# Design review: a minibinder against aq_1480

The target is aq_1480, an uncharacterized protein from Aquifex aeolicus.

Target sequence: MSLLTRRLKPYYEELLEPLVNFFGKYNVSPNLITLFGLFLVGLGSFFLYLENLILAFLLLLLGALADSIDGALARRLNLKTEFGAFLDSTVDRFSDALPFTALGVHYASYGDETGVLLSFLALISSFGVSYTRARAESLGVYGLGGVFERTERWIVLLGSILLGLLKLGLFIITLGSLITVFQRVYETKKALEVKR

Its site is a largely hydrophobic helical surface, flanked by two loops that offer polar side chains and exposed backbone. The 84-residue binder meets it with two helices.

Starting binder sequence: SRSERERRRRARRRLLLINYRQNAIFYRIATRFLNRIFGRIIANPGVSREIKRLARRLMKLINRIGKINLIEAERKYKERLRRL

Folding the sequences together gives this model.
């Protein structure tokens, strides 16, 4: 868990508490919220492709918030399962990919090769952050760190929409994600040497 | 048909105008929101003089970015109209 994620998580969860309590009161499935969050991200990504910044920002923000709610709701209803954890992780990869895919196609339609490249690099590097963690865990290596994880990625993405600096945001996401991937390769190598 | 092609072109022109107007509104709201946040930092007596100076510099940058974004949004709109 990155430093930023650790510091923001208590405030974030406290802010969402009323919604989590509401959904818990009516026994709303955490998996349903997960899938609805994916739908919101998909729709927001479509408007990002269209360069409709109001709808893109609002829908992507709501989708990111839905992802936070599903985890908290699963804990509250004592519904955390291994399949739920698998589903959340899998859906998160598609949620992460959709905005970058939308931007890539957007830039391609206007012949902006730099924008296409940055979108592609942001997608690949973001996947690398998630994959290195999952692969290390399959080898028994837990607790990997990193300066740039999913929370930082979404803050940069949403902030770059707000400031109209999307290519800068894509560059920052790529760079931060690559740094995290290299950090995790080093930590995993070190952890596996100890286990030998 | 020619009539259907002309109808679609008119619809695309209307969508371009709506999208441009919405993005211009978005940039104005975004600039105001960010200026409010930094304004609160500057007005807070518990914040160091160095952080206040940085916040003032960032406000100037945000206002310049907002103006550039509005100009660029209009330029894109006019360019896309020409290509219809």
């Amino acid at each position: 868990m990155s430093l930023l994620t650790r510091r923001l998580k208590p405030y974030y969860e406290e802010l969402l508490e009323p919604l989590v309590n509401f959904f818990g009161k009516y026994n709303v499935s955490p998996n349903l919220i997960t899938l609805f969050g994916l739908f919101l991200v998909g729709l927001g990504s479509f408007f990002l492709y269209l360069e409709n910044l109001i709808l893109a920002f609002l829908l992507l923000l709501l989708g990111a918030l839905a992802d936070s709610i599903d985890g908290a709701l699963a804990r509250r209803l004592n519904l955390k399962t291994e399949f739920g954890a698998f589903l959340d992780s899998t859906v998160d990869r598609f949620s992460d990919a959709l905005p970058f895919t939308a931007l890539g196609v957007h830039y391609a339609s206007y012949g902006d090769e730099t924008g296409v490249l940055l979108s592609f690099l942001a997608l690949i590097s973001s996947f690398g952050v998630s994959y290195t963690r999952a692969r290390a865990e399959s080898l028994g290596v837990y607790g990997l760190g990193g300066v740039f994880e999913r929370t930082e990625r979404w803050i940069v993405l949403l902030g770059s929409i707000l400031l109209g600096l999307l290519k800068l945001g894509l560059f920052i996401i790529t760079l931060g994600s690559l740094i995290t991937v290299f950090q995790r390769v080093y930590e995993t190598k070190k952890a596996l040497e100890v286990k030998r | 048909s020619r009539s259907e092609r002309e109808r679609r072109r008119r619809a695309r022109r209307r969508l371009l105008l709506i999208n441009y107007r919405q993005n211009a509104i978005f940039y104005r709201i975004a600039t105001r929101f960010l200026n409010r946040i930094f304004g609160r930092i500057i007005a807070n007596p518990g914040v160091s003089r160095e952080i206040k100076r940085l916040a003032r510099r960032l406000m100037k940058l945000i206002n310049r970015i907002g103006k550039i974004n509005l100009i660029e949004a209009e330029r894109k709109y006019k360019e896309r109209l020409r290509r219809l």

All structures and binding effects described here are computed predictions rather than measurements. Each mutant is compared with the parent sequence, the best design up to that point.

## 1. F26H

Binder F26, in helix 1, rests against target L53, I54, F57, I161 and L162. In our computational screen, F26H is predicted to strengthen binding and is carried forward. Histidine keeps much of the packing and hydrogen-bonds to the backbone of target I161 and L162, probably satisfying polar groups that phenylalanine cannot. Binder N19 also gains hydrogen bonds to target N52 and the L50 backbone.

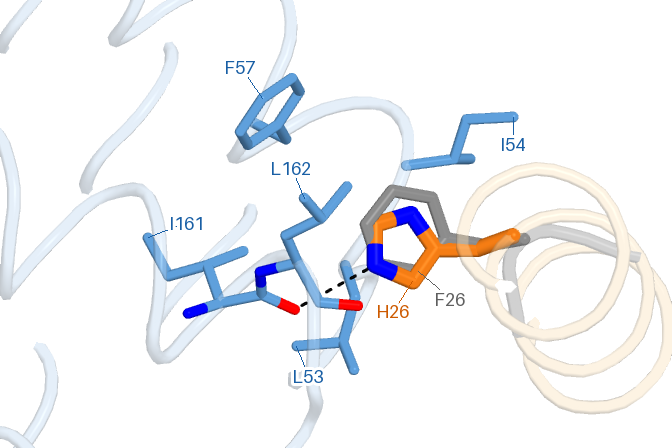
F26H, with the old side chain gray, the new one orange, and target L53, I54, F57, I161 and L162 blue. Throughout, dashed lines are the polar contacts of just the one model drawn; a bond that most other predictions lack is treated as absent in the text.

## 2. H26L+A30P

Binder H26 bonds to the target backbone, and A30, a turn along, touches target L162. H26L+A30P likely makes a far looser binder in the model and is dropped. No reliable pose emerges. Leucine cannot make histidine's hydrogen bonds and proline tends to break helices, so either could be responsible.

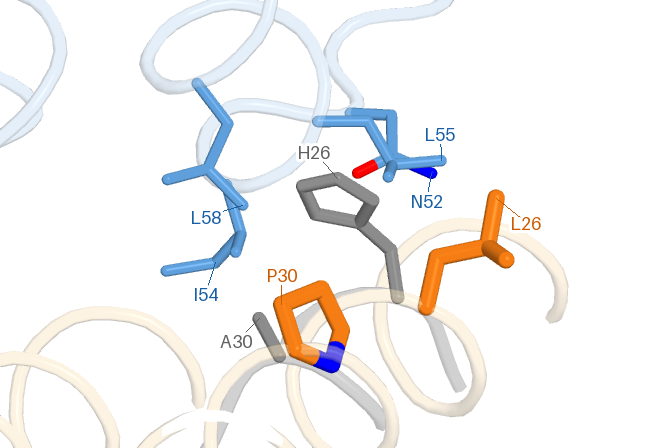
H26L+A30P, parent overlaid on the mutant's pose, with target N52, I54, L55 and L58.

## 3. Y27F

Binder Y27, in helix 1, lies against target L53 and G164. The predicted effect of Y27F on binding is slightly positive, and it is kept. Phenylalanine makes the same contacts, suggesting that the hydroxyl is dispensable on this nonpolar patch.

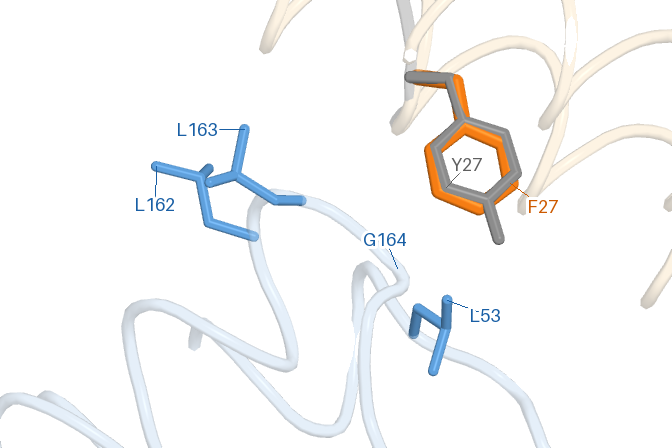
Y27F beside target L53, L162, L163 and G164.

## 4. H26F+G46D+N69Q

Binder H26 bonds to the backbone of target I161 and L162, and helix 2's N69 to that of target L163. G46, in a binder loop, has no steady contact. When H26F+G46D+N69Q is applied, binding is expected to weaken sharply, so the parent sequence stands. The model finds no dependable placement. Undoing F26H plausibly contributes, but the replacements are not separated here.

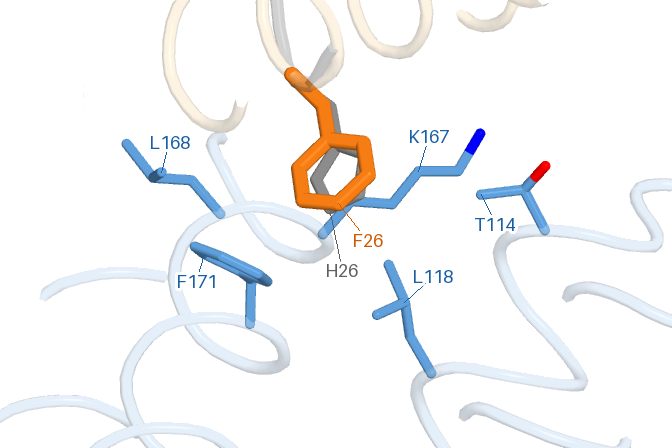
H26F, parent overlaid on the mutant's pose, with target T114, L118, K167, L168 and F171.

## 5. Q22H+I25L

In binder helix 1, Q22 hydrogen-bonds to target N52, and I25 grazes target I54. The predicted affinity conferred by Q22H+I25L slightly exceeds that of the parent sequence, and both replacements are kept. H22 retains the hydrogen bond and packs against target N52 and I54, while L25 settles onto I54. Fuller packing by either may explain the gain.

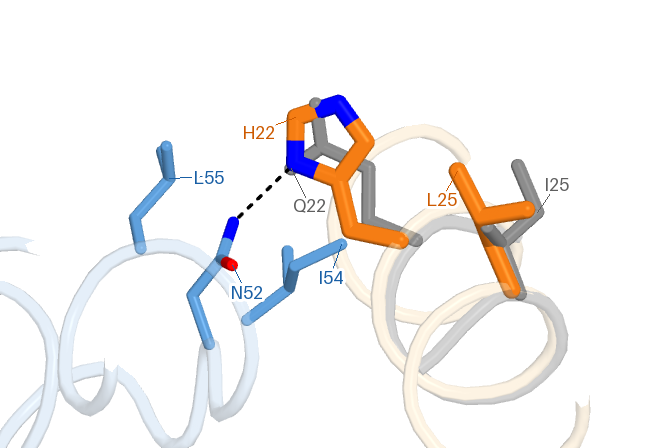
Q22H+I25L beside target N52, I54 and L55.

## 6. N19L+H26V+R80L

Binder N19 bonds to target L50 and N52, and H26 to target I161 and L162. Binder R80, in helix 2, forms a salt bridge with target E51 and bonds to Y110. Adding N19L+H26V+R80L should make modelled binding far weaker, and the mutant is dropped. Its pose is uncertain, perhaps because none of the new side chains can hydrogen-bond.

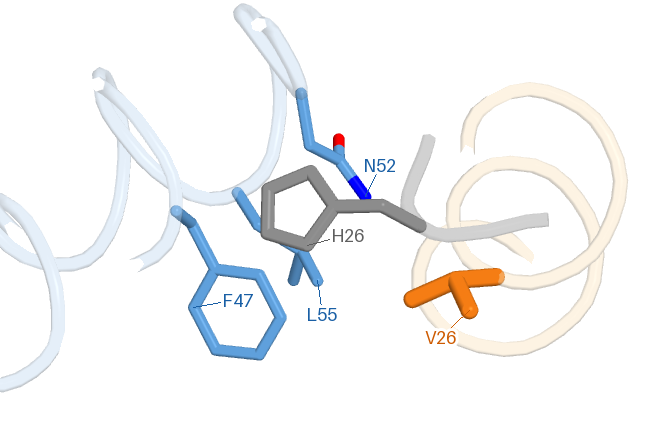
H26V, parent overlaid on the mutant's pose, with target F47, N52 and L55.

## 7. H22A

Binder H22 bonds to target N52 and packs against N52 and I54. In our screen, H22A is predicted to leave binding about unchanged, so H22 stays. Alanine only brushes those residues, which suggests that histidine's contacts here add little.

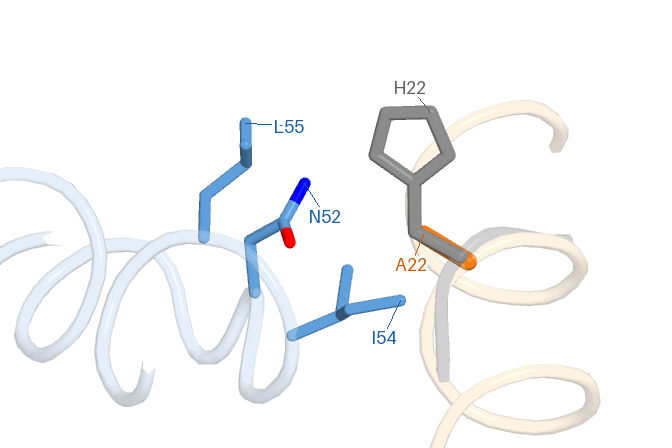
H22A beside target N52, I54 and L55.

## 8. I29L+I71K+L81T

Binder I29, in helix 1, skims target I54, while I71 and L81 in helix 2 have no steady target contact. I29L+I71K+L81T likely makes the modelled binder neither tighter nor looser and is not kept. Binder N19 loses its packing against target N52, but the replaced positions remain peripheral, which probably explains their tolerance.

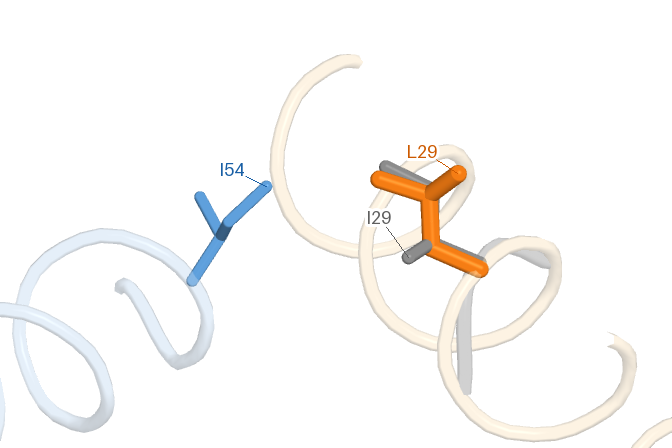
I29L beside target I54.

## 9. H26L

Binder H26 sits among target L53, I54, F57 and L162, bonding to the I161 and L162 backbone. The computed effect of H26L on binding is strongly negative, so histidine stays. Leucine still packs there but makes no hydrogen bonds, and binder L34 loses contact with target L162. Hydrophobic packing alone seems a poor substitute for those bonds.

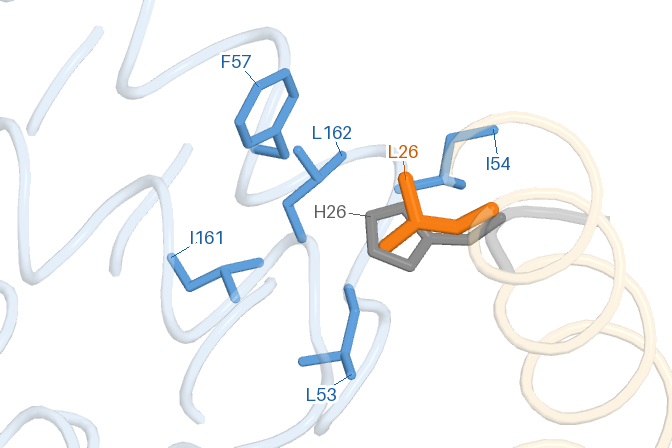
H26L among target L53, I54, F57, I161 and L162.

## 10. N19S+N69R+R80Q

Binder N19 bonds to target L50 and N52, N69 bonds to target L163, and R80 engages target E51 and Y110. When N19S+N69R+R80Q is applied, binding is predicted to weaken, and the parent sequence stands. S19 and Q80 lose steady contact, while R69 touches target G164 and bonds to its backbone. Binder H26 gains a bond to target I54's backbone but leaves F57. The lost polar contacts probably outweigh the new ones.

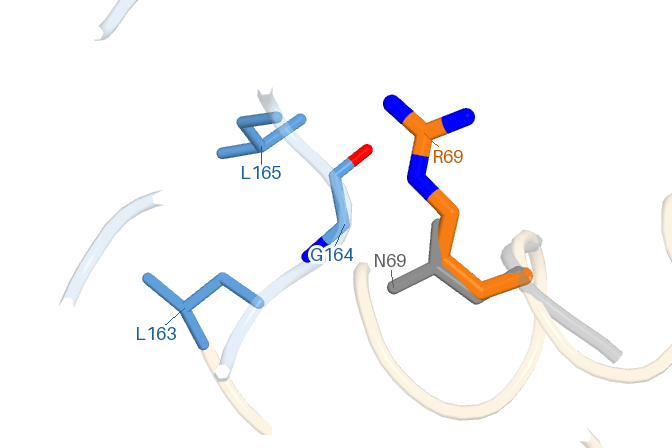
N69R beside target L163, G164 and L165.

## 11. H26W

Binder H26 fits between target L53, I54, F57 and L162. The predicted affinity conferred by H26W trails far behind that of the parent sequence, and the replacement is dropped. No credible pose appears. Tryptophan can donate a hydrogen bond but is probably too bulky to sit as histidine does.

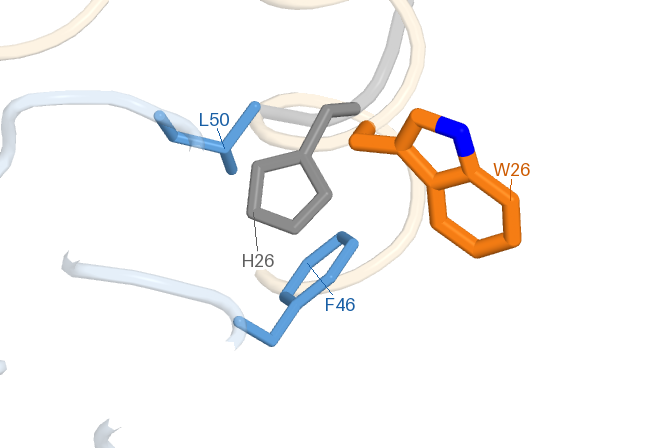
H26W, parent overlaid on the mutant's pose, with target F46 and L50.

## 12. H22Y+N23V+H26Y

Binder H22 bonds to target N52, N23 to the backbone of target E51 and L53, and H26 to that of target I161 and L162. Adding H22Y+N23V+H26Y is expected to make binding much weaker, so none is kept. The complex cannot be modelled with confidence. Lost backbone bonds and crowding by tyrosine are both plausible causes.

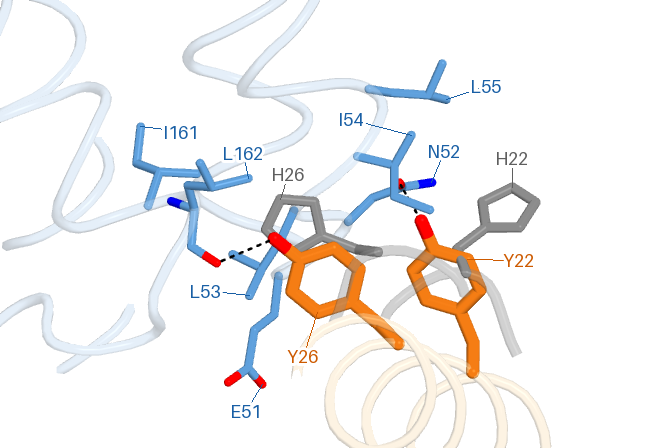
H22Y+H26Y with target E51 to L55, I161 and L162.

## 13. L15F+I29L+N69Q

Binder L15, in helix 1, has no steady target contact, I29 grazes target I54, and N69 bonds to the backbone of target L163. Our screen predicts that L15F+I29L+N69Q slightly strengthens binding, and all three are carried forward.

F15 reaches target L50, and L29 still only brushes target I54. The longer Q69 packs against target L163 and G164 and bonds to the backbone of both. Binder F27 and I65 also gain contact with target L163. The added reach at positions 15 and 69 may help, though neither replacement is tested alone.

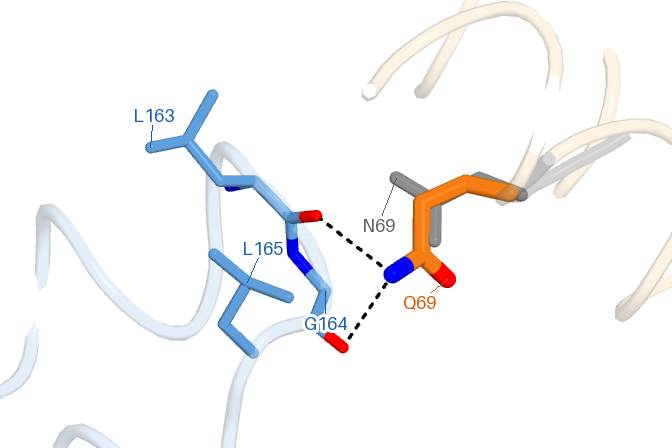
N69Q beside target L163, G164 and L165.

## 14. A30S

Binder A30 rests on target L162. A30S likely leaves the binder about as tight as the parent sequence in the model, so alanine stays. Serine keeps the packing and adds a hydrogen bond to the L162 backbone, which may merely repay the cost of removing its hydroxyl from water.

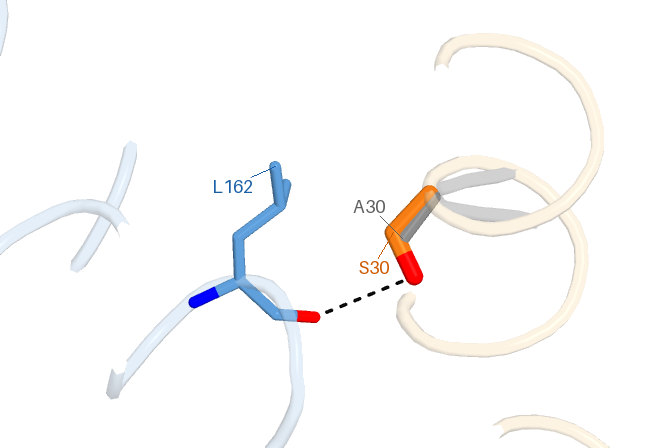
A30S beside target L162.

## 15. H26F+Q69F

Binder H26 and Q69 together hydrogen-bond along the target backbone from I161 to G164. The predicted effect of H26F+Q69F on binding is strongly negative, and the pair is dropped. No trustworthy pose results, plausibly because neither phenyl ring can supply those bonds.

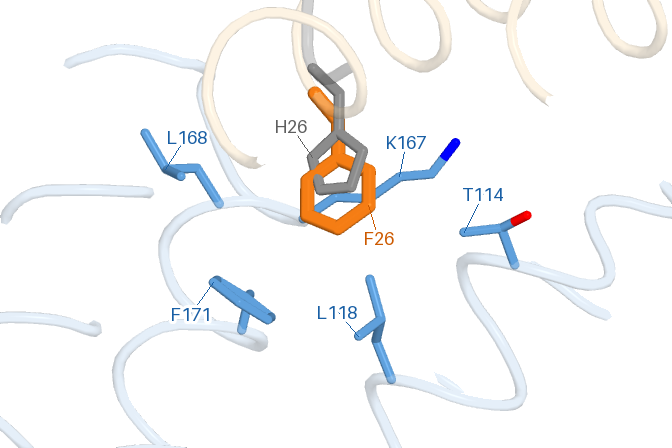
H26F, parent overlaid on the mutant's pose, with target T114, L118, K167, L168 and F171.

## 16. L81T

Binder L81, near the end of helix 2, makes no lasting target contact. When L81T is applied, predicted binding stays essentially unchanged, and leucine is retained. Threonine also stays clear of the target, which probably explains the neutral result.

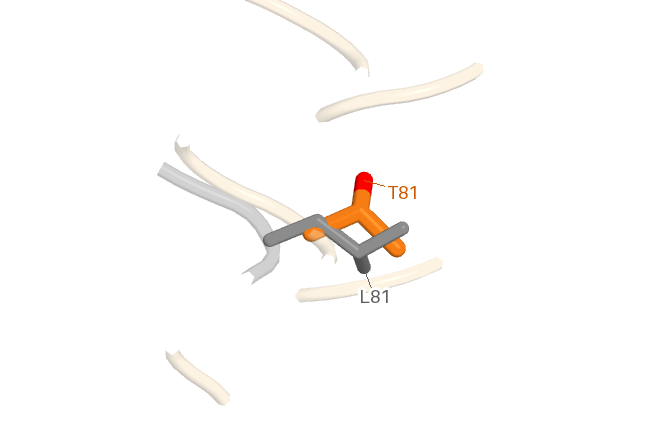
L81T, with no target residue near enough to draw.

## 17. Q69Y

Binder Q69 lies against target L163 and G164 and bonds to their backbone. The computed affinity conferred by Q69Y falls far below that of the parent sequence, so glutamine stays. The mutant has no reliable pose. A large, rigid ring probably cannot follow this backbone as the flexible amide side chain does.

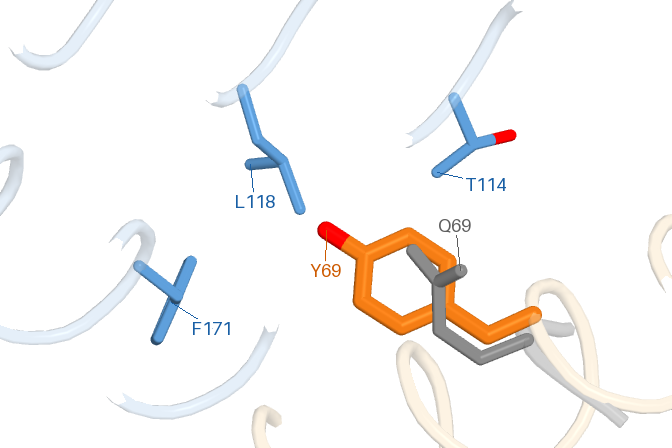
Q69Y, parent overlaid on the mutant's pose, with target T114, L118 and F171.

## What the target wants from a binder

The best design is mutant 13, which carries L15F+Q22H+I25L+F26H+Y27F+I29L+N69Q. It is predicted to bind far better than the start, with a confidently modelled interface.

Final binder sequence: SRSERERRRRARRRFLLINYRHNALHFRLATRFLNRIFGRIIANPGVSREIKRLARRLMKLINRIGKIQLIEAERKYKERLRRL

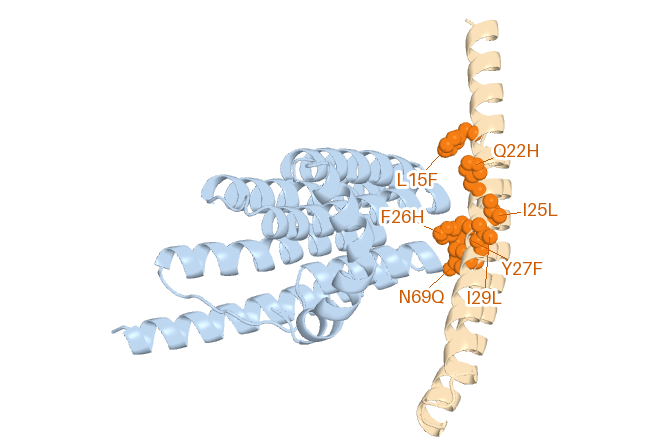
The final complex, with the target pale blue, the binder pale orange and side chains that differ from the start as orange spheres.

The predictions favor a binder that covers the hydrophobic patch while hydrogen-bonding to the backbone around it. Histidine at binder position 26 does both and outperforms phenylalanine, leucine and tryptophan. The best models place an amide at binder position 69, against target L163 and G164. They also keep binder N19 and N23 along target L50 to L53, and binder K76 and R80 paired with target E51, although these four are never tested individually.

Around this core, the favored design packs with binder F15, L25, F27, L34 and I65, of which only F27 shows its own slight benefit. Binder position 30 accepts alanine or serine, and positions 22, 29, 71 and 81 tolerate some change. The predictions argue against replacing H26 or putting an aromatic ring at 69 and, less directly, against proline in helix 1 or removing several polar contacts at once.